A nanobody against a Nocardia DUF3558 domain-containing protein

The starting design was a 121-residue nanobody (VHH) modelled against a DUF3558 domain-containing protein from Nocardia, possibly a single domain of it. All structures and outcomes here were computed, not measured.

Target: MPDDVITKIGFDPSTRKRGSDMIAEYSFLTCDFWNSNDETLQLDSGNISLDEDKQKYAGKFQSLSINGRDAIQVPQKTEADECAIDMRTKSGYFGVDIIVHTQGQLAGLKPCDHIVEAATALEPTIGKDN

Starting design: QVQLVETGGGSVQAGDSLTLSCAASERLSRINVVGWYRQVPGKEREPVAALRIRRDITNYADSVEGRFTISRDNAKNTMYLRMSSLKPEDTAVYYCAADVYPSLEGGYDYWGQGTQVTVSS

A model of the two together, with the target as the first chain:
Amino acid sequence: MPDDVITKIGFDPSTRKRGSDMIAEYSFLTCDFWNSNDETLQLDSGNISLDEDKQKYAGKFQSLSINGRDAIQVPQKTEADECAIDMRTKSGYFGVDIIVHTQGQLAGLKPCDHIVEAATALEPTIGKDN
Amino acid sequence: QVQLVETGGGSVQAGDSLTLSCAASERLSRINVVGWYRQVPGKEREPVAALRIRRDITNYADSVEGRFTISRDNAKNTMYLRMSSLKPEDTAVYYCAADVYPSLEGGYDYWGQGTQVTVSS
Repeated sequence: MPDDVITKIGFDPSTRKRGSDMIAEYSFLTCDFWNSNDETLQLDSGNISLDEDKQKYAGKFQSLSINGRDAIQVPQKTEADECAIDMRTKSGYFGVDIIVHTQGQLAGLKPCDHIVEAATALEPTIGKDN
Repeated sequence: QVQLVETGGGSVQAGDSLTLSCAASERLSRINVVGWYRQVPGKEREPVAALRIRRDITNYADSVEGRFTISRDNAKNTMYLRMSSLKPEDTAVYYCAADVYPSLEGGYDYWGQGTQVTVSS
């Protein structure tokens, strides 16, 4: 993931951390980034199709397009804490999550305010034919 | 600091069911991944199941798939491992583990002290 894209969407590339790959056969390929506003950007890539993702959230997701790519906004479990967009790929989906932790919440940050902007900036890194 | 406490272990017979609980000192929304591991004396700790909290995506070791189910109750800050069709080979100490935000590098950040499961023929 290019550092300049991470910086552009408001996160610190030097805080890059791989998520846990707990069961290798169905790996969660994740990268986490943090910023001084006490937010986490989580990027997910895996084998679970966007169609399976839609079935999981049937009737509760919002459809959208990111640079012409089919995507959904995942329903929030808590409105103050998190916001997520999942974009279709050939092998599954590419997920973009923003999580606002305690200090960010106290500072009035809203996780959905910039989620479309972040997904839009990240979409080109998926690859045109993916 | 996150504290994890496993309960629900015990002795059962082959074919029985048993549910393990893992109570967390943090709200589950601050937890990224919860895992269950098990360890037979003299062997390395092995993964059993994992739950990615935000997506409710589960993964299982081949040896338990179809028999074990990982789940959660956000109101109780508790994770569960429901074990069905238990076999003597499932005998082990079972550990709950958590990866939390913002996480430390590599693996799970916190581990419980374990609960014994013994399955007799």

Residues are numbered sequentially along each chain, without an antibody numbering scheme. The binder's CDR2 lay over an acidic patch on the target's strands, where R52, R54 and R55 formed salt bridges with target D44, E82, D86 and D97. In CDR3, Y101 rested on target T40, I99 and H101, while S103 and L104 reached K17 in a target loop. Framework residues Y37 and P47 covered target M22 and I23. Each variant was made from the running best and compared with it.

1. With N59I/Y101E/L104D, the predicted interface was about equal to that of the starting design. Binder N59 had rested on target I23, Y101 had hydrogen-bonded to target Q42, and the L104 backbone to target K17. The variant could not be placed reliably, so its contacts could not explain the tie. It was not kept.

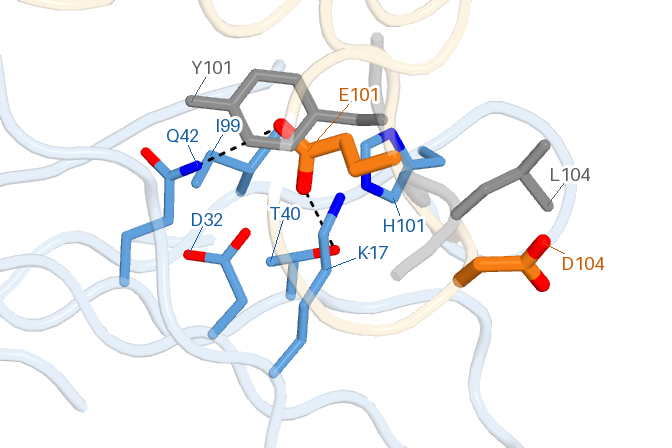
Y101E and L104D near target K17, T40, Q42, I99 and H101, with old side chains gray, new ones orange and target residues blue. These views use one predicted model apiece and draw its polar contacts as dashes; a bond that most other predictions lack is treated as absent in the text.

2. Engineered into the running best, D56S preserved predicted binding. This CDR2 aspartate had formed a salt bridge with target K77, which the uncharged serine only grazed. The bridge apparently contributed little, but with nothing gained, D56 stayed.

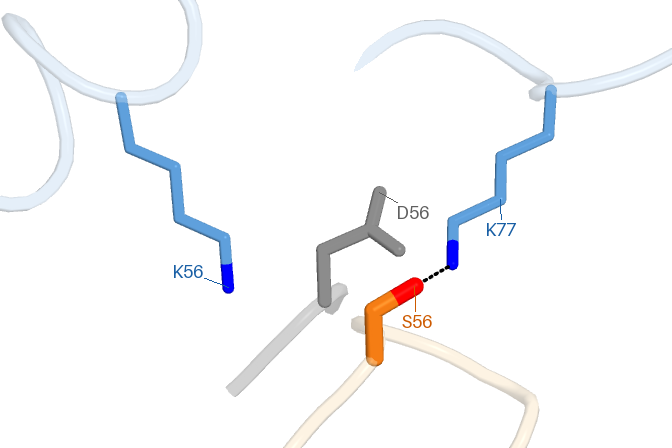
D56S with target K56 and K77.

3. Under R55S/Y101N/S103N, the computed affinity hardly moved. The substitutions removed the arginine paired with target D44, D86 and D97, the ring lying on target I99, and the hydroxyl bonded to target K17. No dependable pose emerged, leaving the tie unexplained, and the starting design stood.

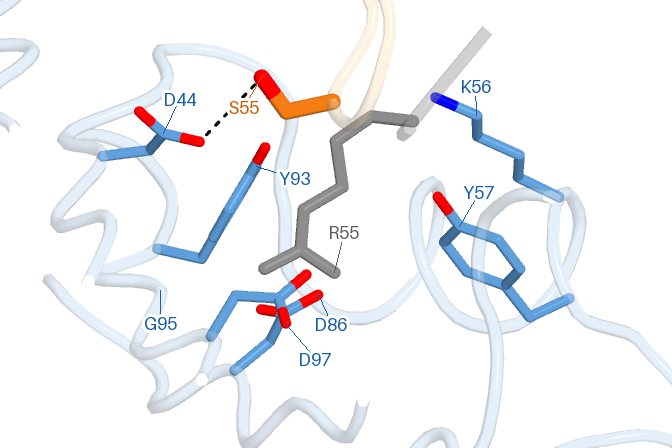
R55S with target D44, D86, Y93, D97 and neighboring residues.

4. G106D was predicted to be favorable for binding. The CDR3 glycine had only brushed target K17, whereas the aspartate hydrogen-bonded to the backbone of target R18. A carboxylate plausibly suited this basic loop and helped anchor CDR3. The variant became the running best.

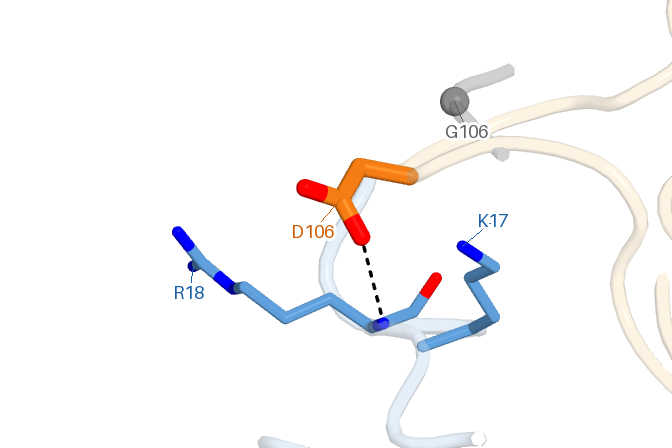
G106D beside target K17 and R18.

5. With R55Q/P102D, the predicted interface was worse than that of the running best. Binder R55 had engaged the acidic patch and target Y93, and P102 in CDR3 had lain against target W34. Glutamine cannot form salt bridges, a possible cause, but the pose was uncertain and neither substitution was isolated. Both were discarded.

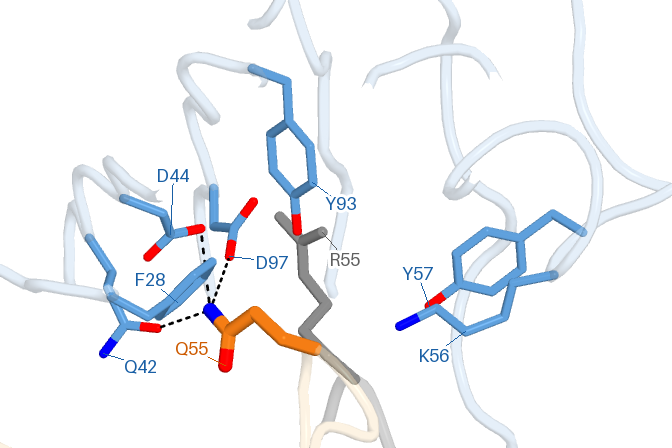
R55Q with target D44, Y93, D97 and neighboring residues.

6. Introduced together, I57Y/P102E greatly tightened predicted binding. In CDR2, I57 had touched target I48; the tyrosine instead packed against target F28 and hydrogen-bonded to target Y93, using both ring and hydroxyl. Binder E102 kept the contact with target W34, though near the like charge of D38. Elsewhere, binder D99 gained a salt bridge with target K17, and S103 stopped packing against it. The tyrosine offered the more obvious explanation but was not tested alone. Both substitutions were carried forward.

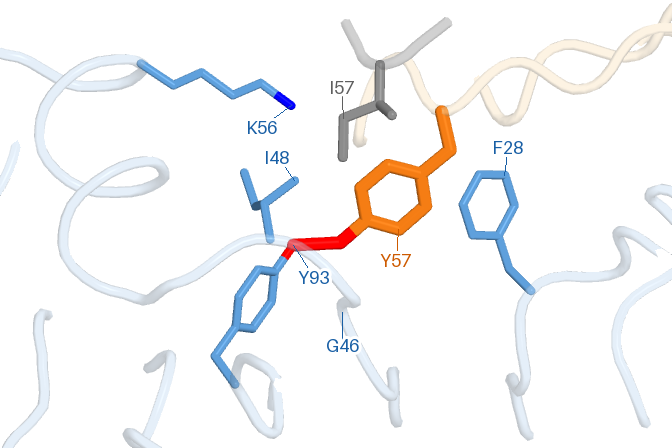
I57Y with target F28, I48 and Y93.

7. Under E105G, the expected affinity was essentially unchanged. This CDR3 glutamate had bonded to target K17 through its backbone, and glycine made only marginal contact. Binder S103 picked up a hydrogen bond to K17, perhaps compensating, while N59 lost its packing on target Y26. The variant was not adopted.

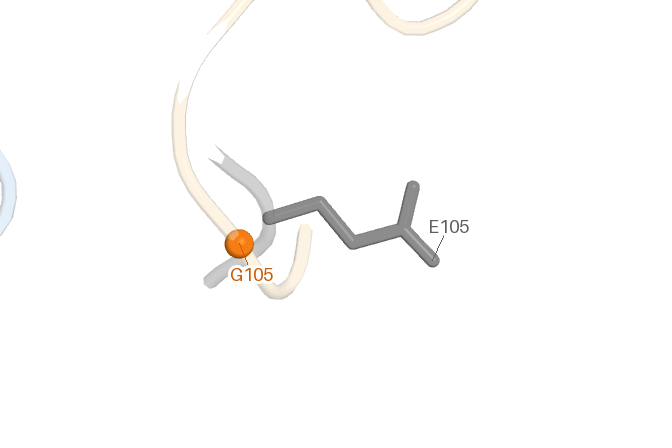
E105G, with no target residue close enough to be drawn.

8. R55D was predicted to be highly unfavorable for binding. It put a negative charge where the binder's arginine had paired with target D44, D86 and D97. No reliable pose was found, but lost attraction and added repulsion were likely causes. R55 was retained.

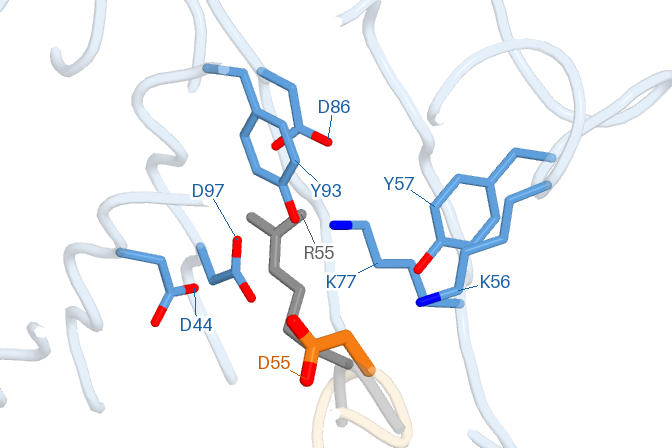
R55D laid onto the earlier design's pose, with target D44, D86, Y93 and D97.

9. With R52P/R54L/Y57H, the modelled interface was far worse than that of the running best. In CDR2, R52 had contacted target T30, R54 had paired with target E82 and lain along I99, and Y57 had engaged target F28 and Y93. The variant had no settled pose and was dropped. Lost positive charge, a smaller ring or backbone strain from proline could each have contributed.

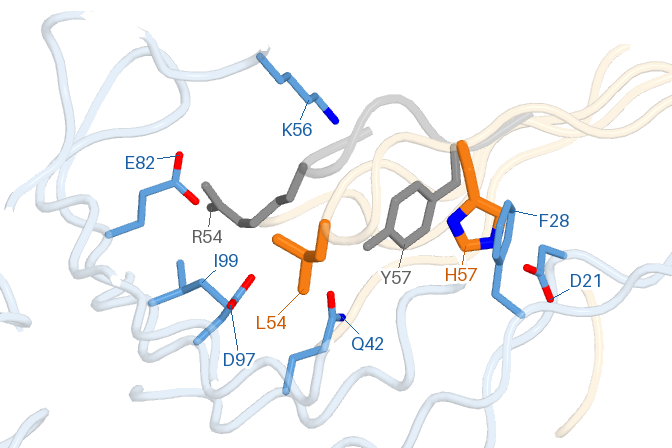
R54L and Y57H laid onto the earlier design's pose, with target F28, E82, D97 and I99.

10. On its own, R55K sharply loosened predicted binding. Lysine kept the salt bridges to target D44 and D97 and the backbone bond to target K56, but lost target D86 and Y93 and sat near the positive K77. A new bridge from binder R54 to target D81 did not make up the difference. Charge alone thus seemed insufficient: arginine's broad guanidinium group can reach more partners than a single amine. R55 stayed.

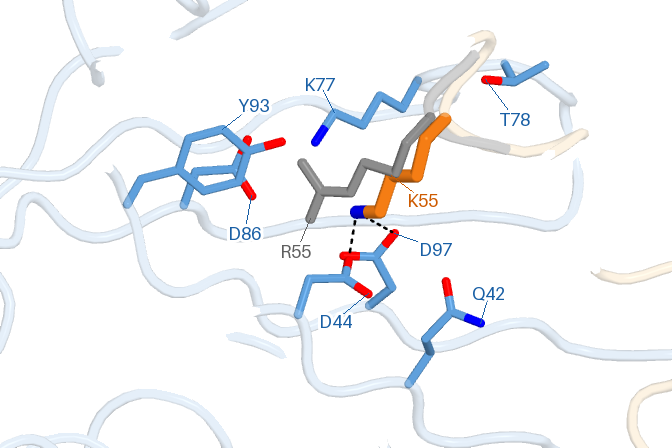
R55K with target D44, K77, D86, Y93 and D97.

11. Under R55H/D99E/G107I, the computed affinity fell steeply. Histidine is shorter than arginine and mostly uncharged, so it probably served the acidic patch poorly. In CDR3, D99 had bonded to target K17 and S20, and G107 had skimmed both, where added bulk may not have fitted. Without a trustworthy pose these effects could not be separated, and none of the substitutions was kept.

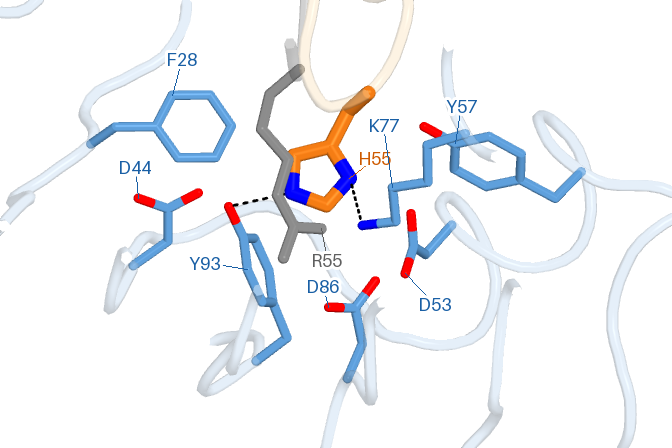
R55H with target D44, D86, Y93 and neighboring residues.

12. V33A/I53L/E105G was predicted to favor binding, although the altered residues hardly met the target. In CDR1, A33 gave up a faint contact with target S20; in CDR2, L53 newly grazed target K77; and G105 again lacked the backbone bond to target K17. Elsewhere, binder R54 gained packing on target D97, and S103 and D106 gained hydrogen bonds to target K17 and the R18 backbone, respectively. Since E105G alone had been neutral, the other substitutions or their combination with it may have helped seat the loops. All three were carried forward.

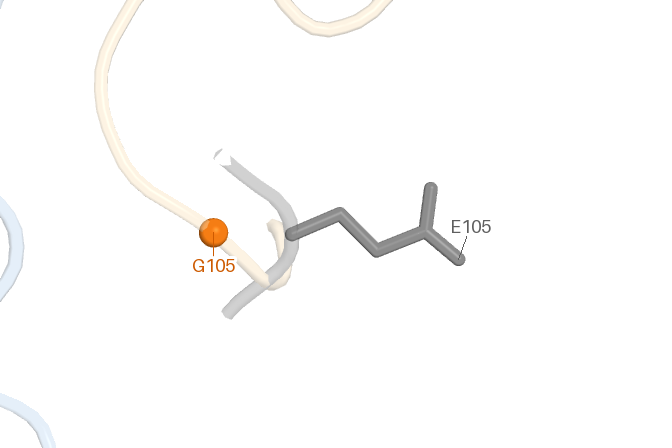
The binder's E105G site, with no target residue near enough to draw.

13. With R55G/D99E/D106S, the predicted interface was much poorer than that of the running best. The variant removed the binder's side chain at the acidic patch, lengthened the partner of target K17 and replaced the carboxylate bonded to the target R18 backbone. Disturbing CDR2 and CDR3 together may have been too costly, though no convincing pose was available to show it. The variant was discarded.

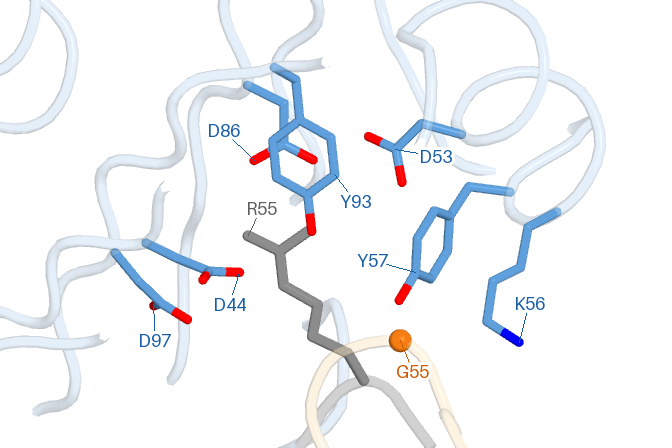
R55G with target D44, D86, Y93 and D97.

14. Built into the running best, S103W/G107D greatly weakened predicted binding. Tryptophan traded the serine's hydrogen bond to target K17 for packing on target W34. Binder D107 lay against K17 but lacked the glycine's backbone bonds to target K17 and R18. The pose shifted, and binder R54, R55 and E102 lost contacts with target E82, Y93 and W34, respectively. This part of CDR3 seemed to need small residues, and both original ones were retained.

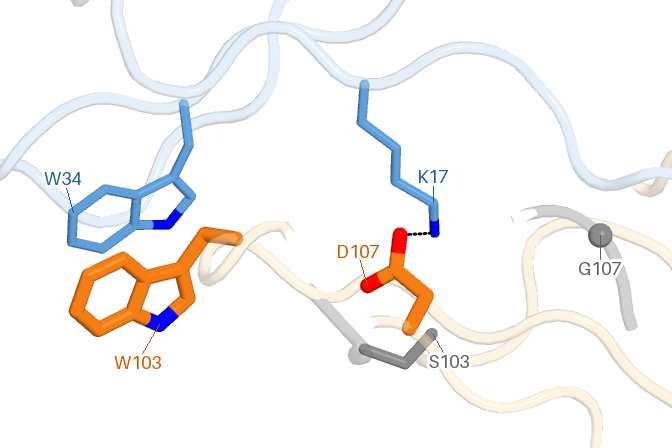
G107D and S103W with target K17 and W34, the old binder laid onto the new pose.

15. Under R30A/L53I/D106Y, the expected affinity dropped far. In CDR1, alanine lost the hydrogen bond from R30 to target H101, and I53 made no steady contact. Binder Y106 still packed on target R18 but no longer bonded to its backbone. Binder G107 gained a backbone bond to target S20, while R54 lost its packing on target D97 and D109 its salt bridge with target K17. The lost polar contacts offered a plausible reason, and the variant was set aside.

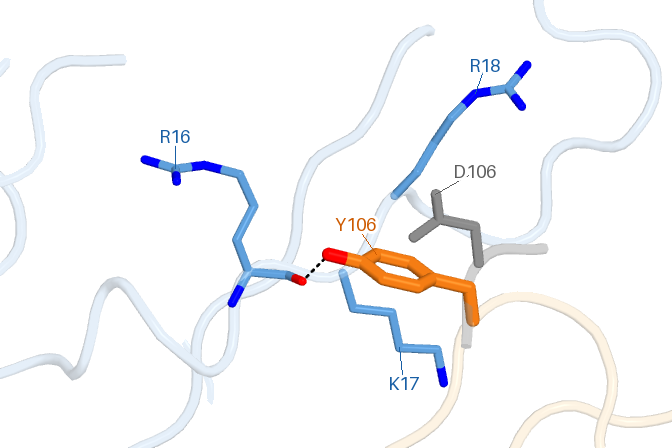
D106Y with target R16, K17 and R18.

16. R52G/R54P/S103E was computed to be very unfavorable for binding. Binder R52 had rested on target F28 and T30, R54 had paired with target D44, E82 and D97, and S103 had bonded to target K17. The pose was unresolved, but as in variant 9, removing both arginines and introducing proline probably undermined CDR2. The running best stood.

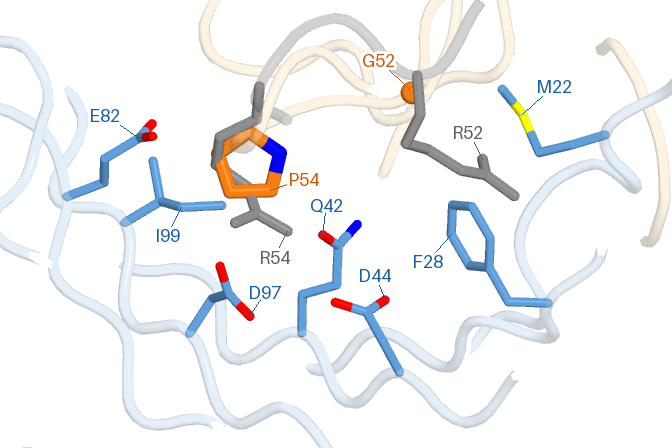
R54P and R52G with target F28, D44, E82 and D97.

17. With A50Y/L104K/Y108F, the predicted interface was better than that of the running best. In CDR2, A50 had touched only target M22, whereas tyrosine spread across S20, D21 and M22 and hydrogen-bonded to the S20 backbone. In CDR3, K104 lost a faint contact with target K17, and F108 kept the packing on target S20. Binder R52 replaced R54 as a partner of target D97, and N59 bonded to the target M22 backbone. Meanwhile, binder P47 left target I23, and E65 neared the like charge of target E25. Better coverage of the loop by Y50 was a plausible, though not isolated, cause. All three substitutions were kept.

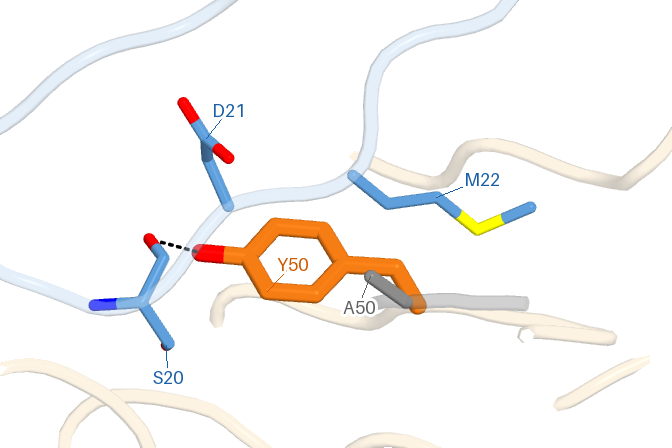
A50Y with target S20, D21 and M22.

Variant 17 was the best overall. It carried V33A/A50Y/I53L/I57Y/P102E/L104K/E105G/G106D/Y108F, and its confidently modelled interface was predicted to be far better than the starting one.

Final design: QVQLVETGGGSVQAGDSLTLSCAASERLSRINAVGWYRQVPGKEREPVAYLRLRRDYTNYADSVEGRFTISRDNAKNTMYLRMSSLKPEDTAVYYCAADVYESKGDGFDYWGQGTQVTVSS

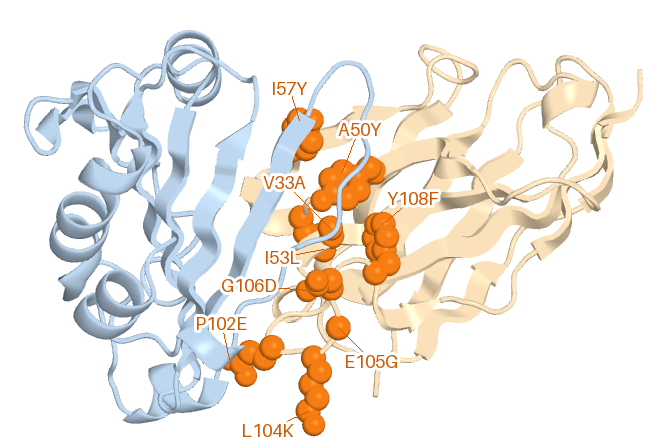
The final complex, with the target pale blue, the binder pale orange and side chains that differ from the start as orange spheres.

The predictions favored an arginine-rich CDR2 against the target's acidic patch of D44, E82, D86 and D97. The evidence was clearest at binder position 55, where even lysine was costly and the only replacement without a predicted penalty came in an early, poorly placed variant. R52 and R54 were supported only by combined substitutions, as were the flanking tyrosines, Y57 on target F28 and I48 and Y50 on target S20 to M22.

At the target's K17 to S20 loop, the predictions favored carboxylates at binder positions 99, 106 and 109, with D106 the only gain isolated, and small residues at 103 and 107. Binder R30 and Y101 covered target H101, while the side chains at 56 and 105 appeared dispensable. The changes to avoid were replacing R55, stripping charge from CDR2 or adding proline to it, and crowding CDR3 where it met the target's backbone.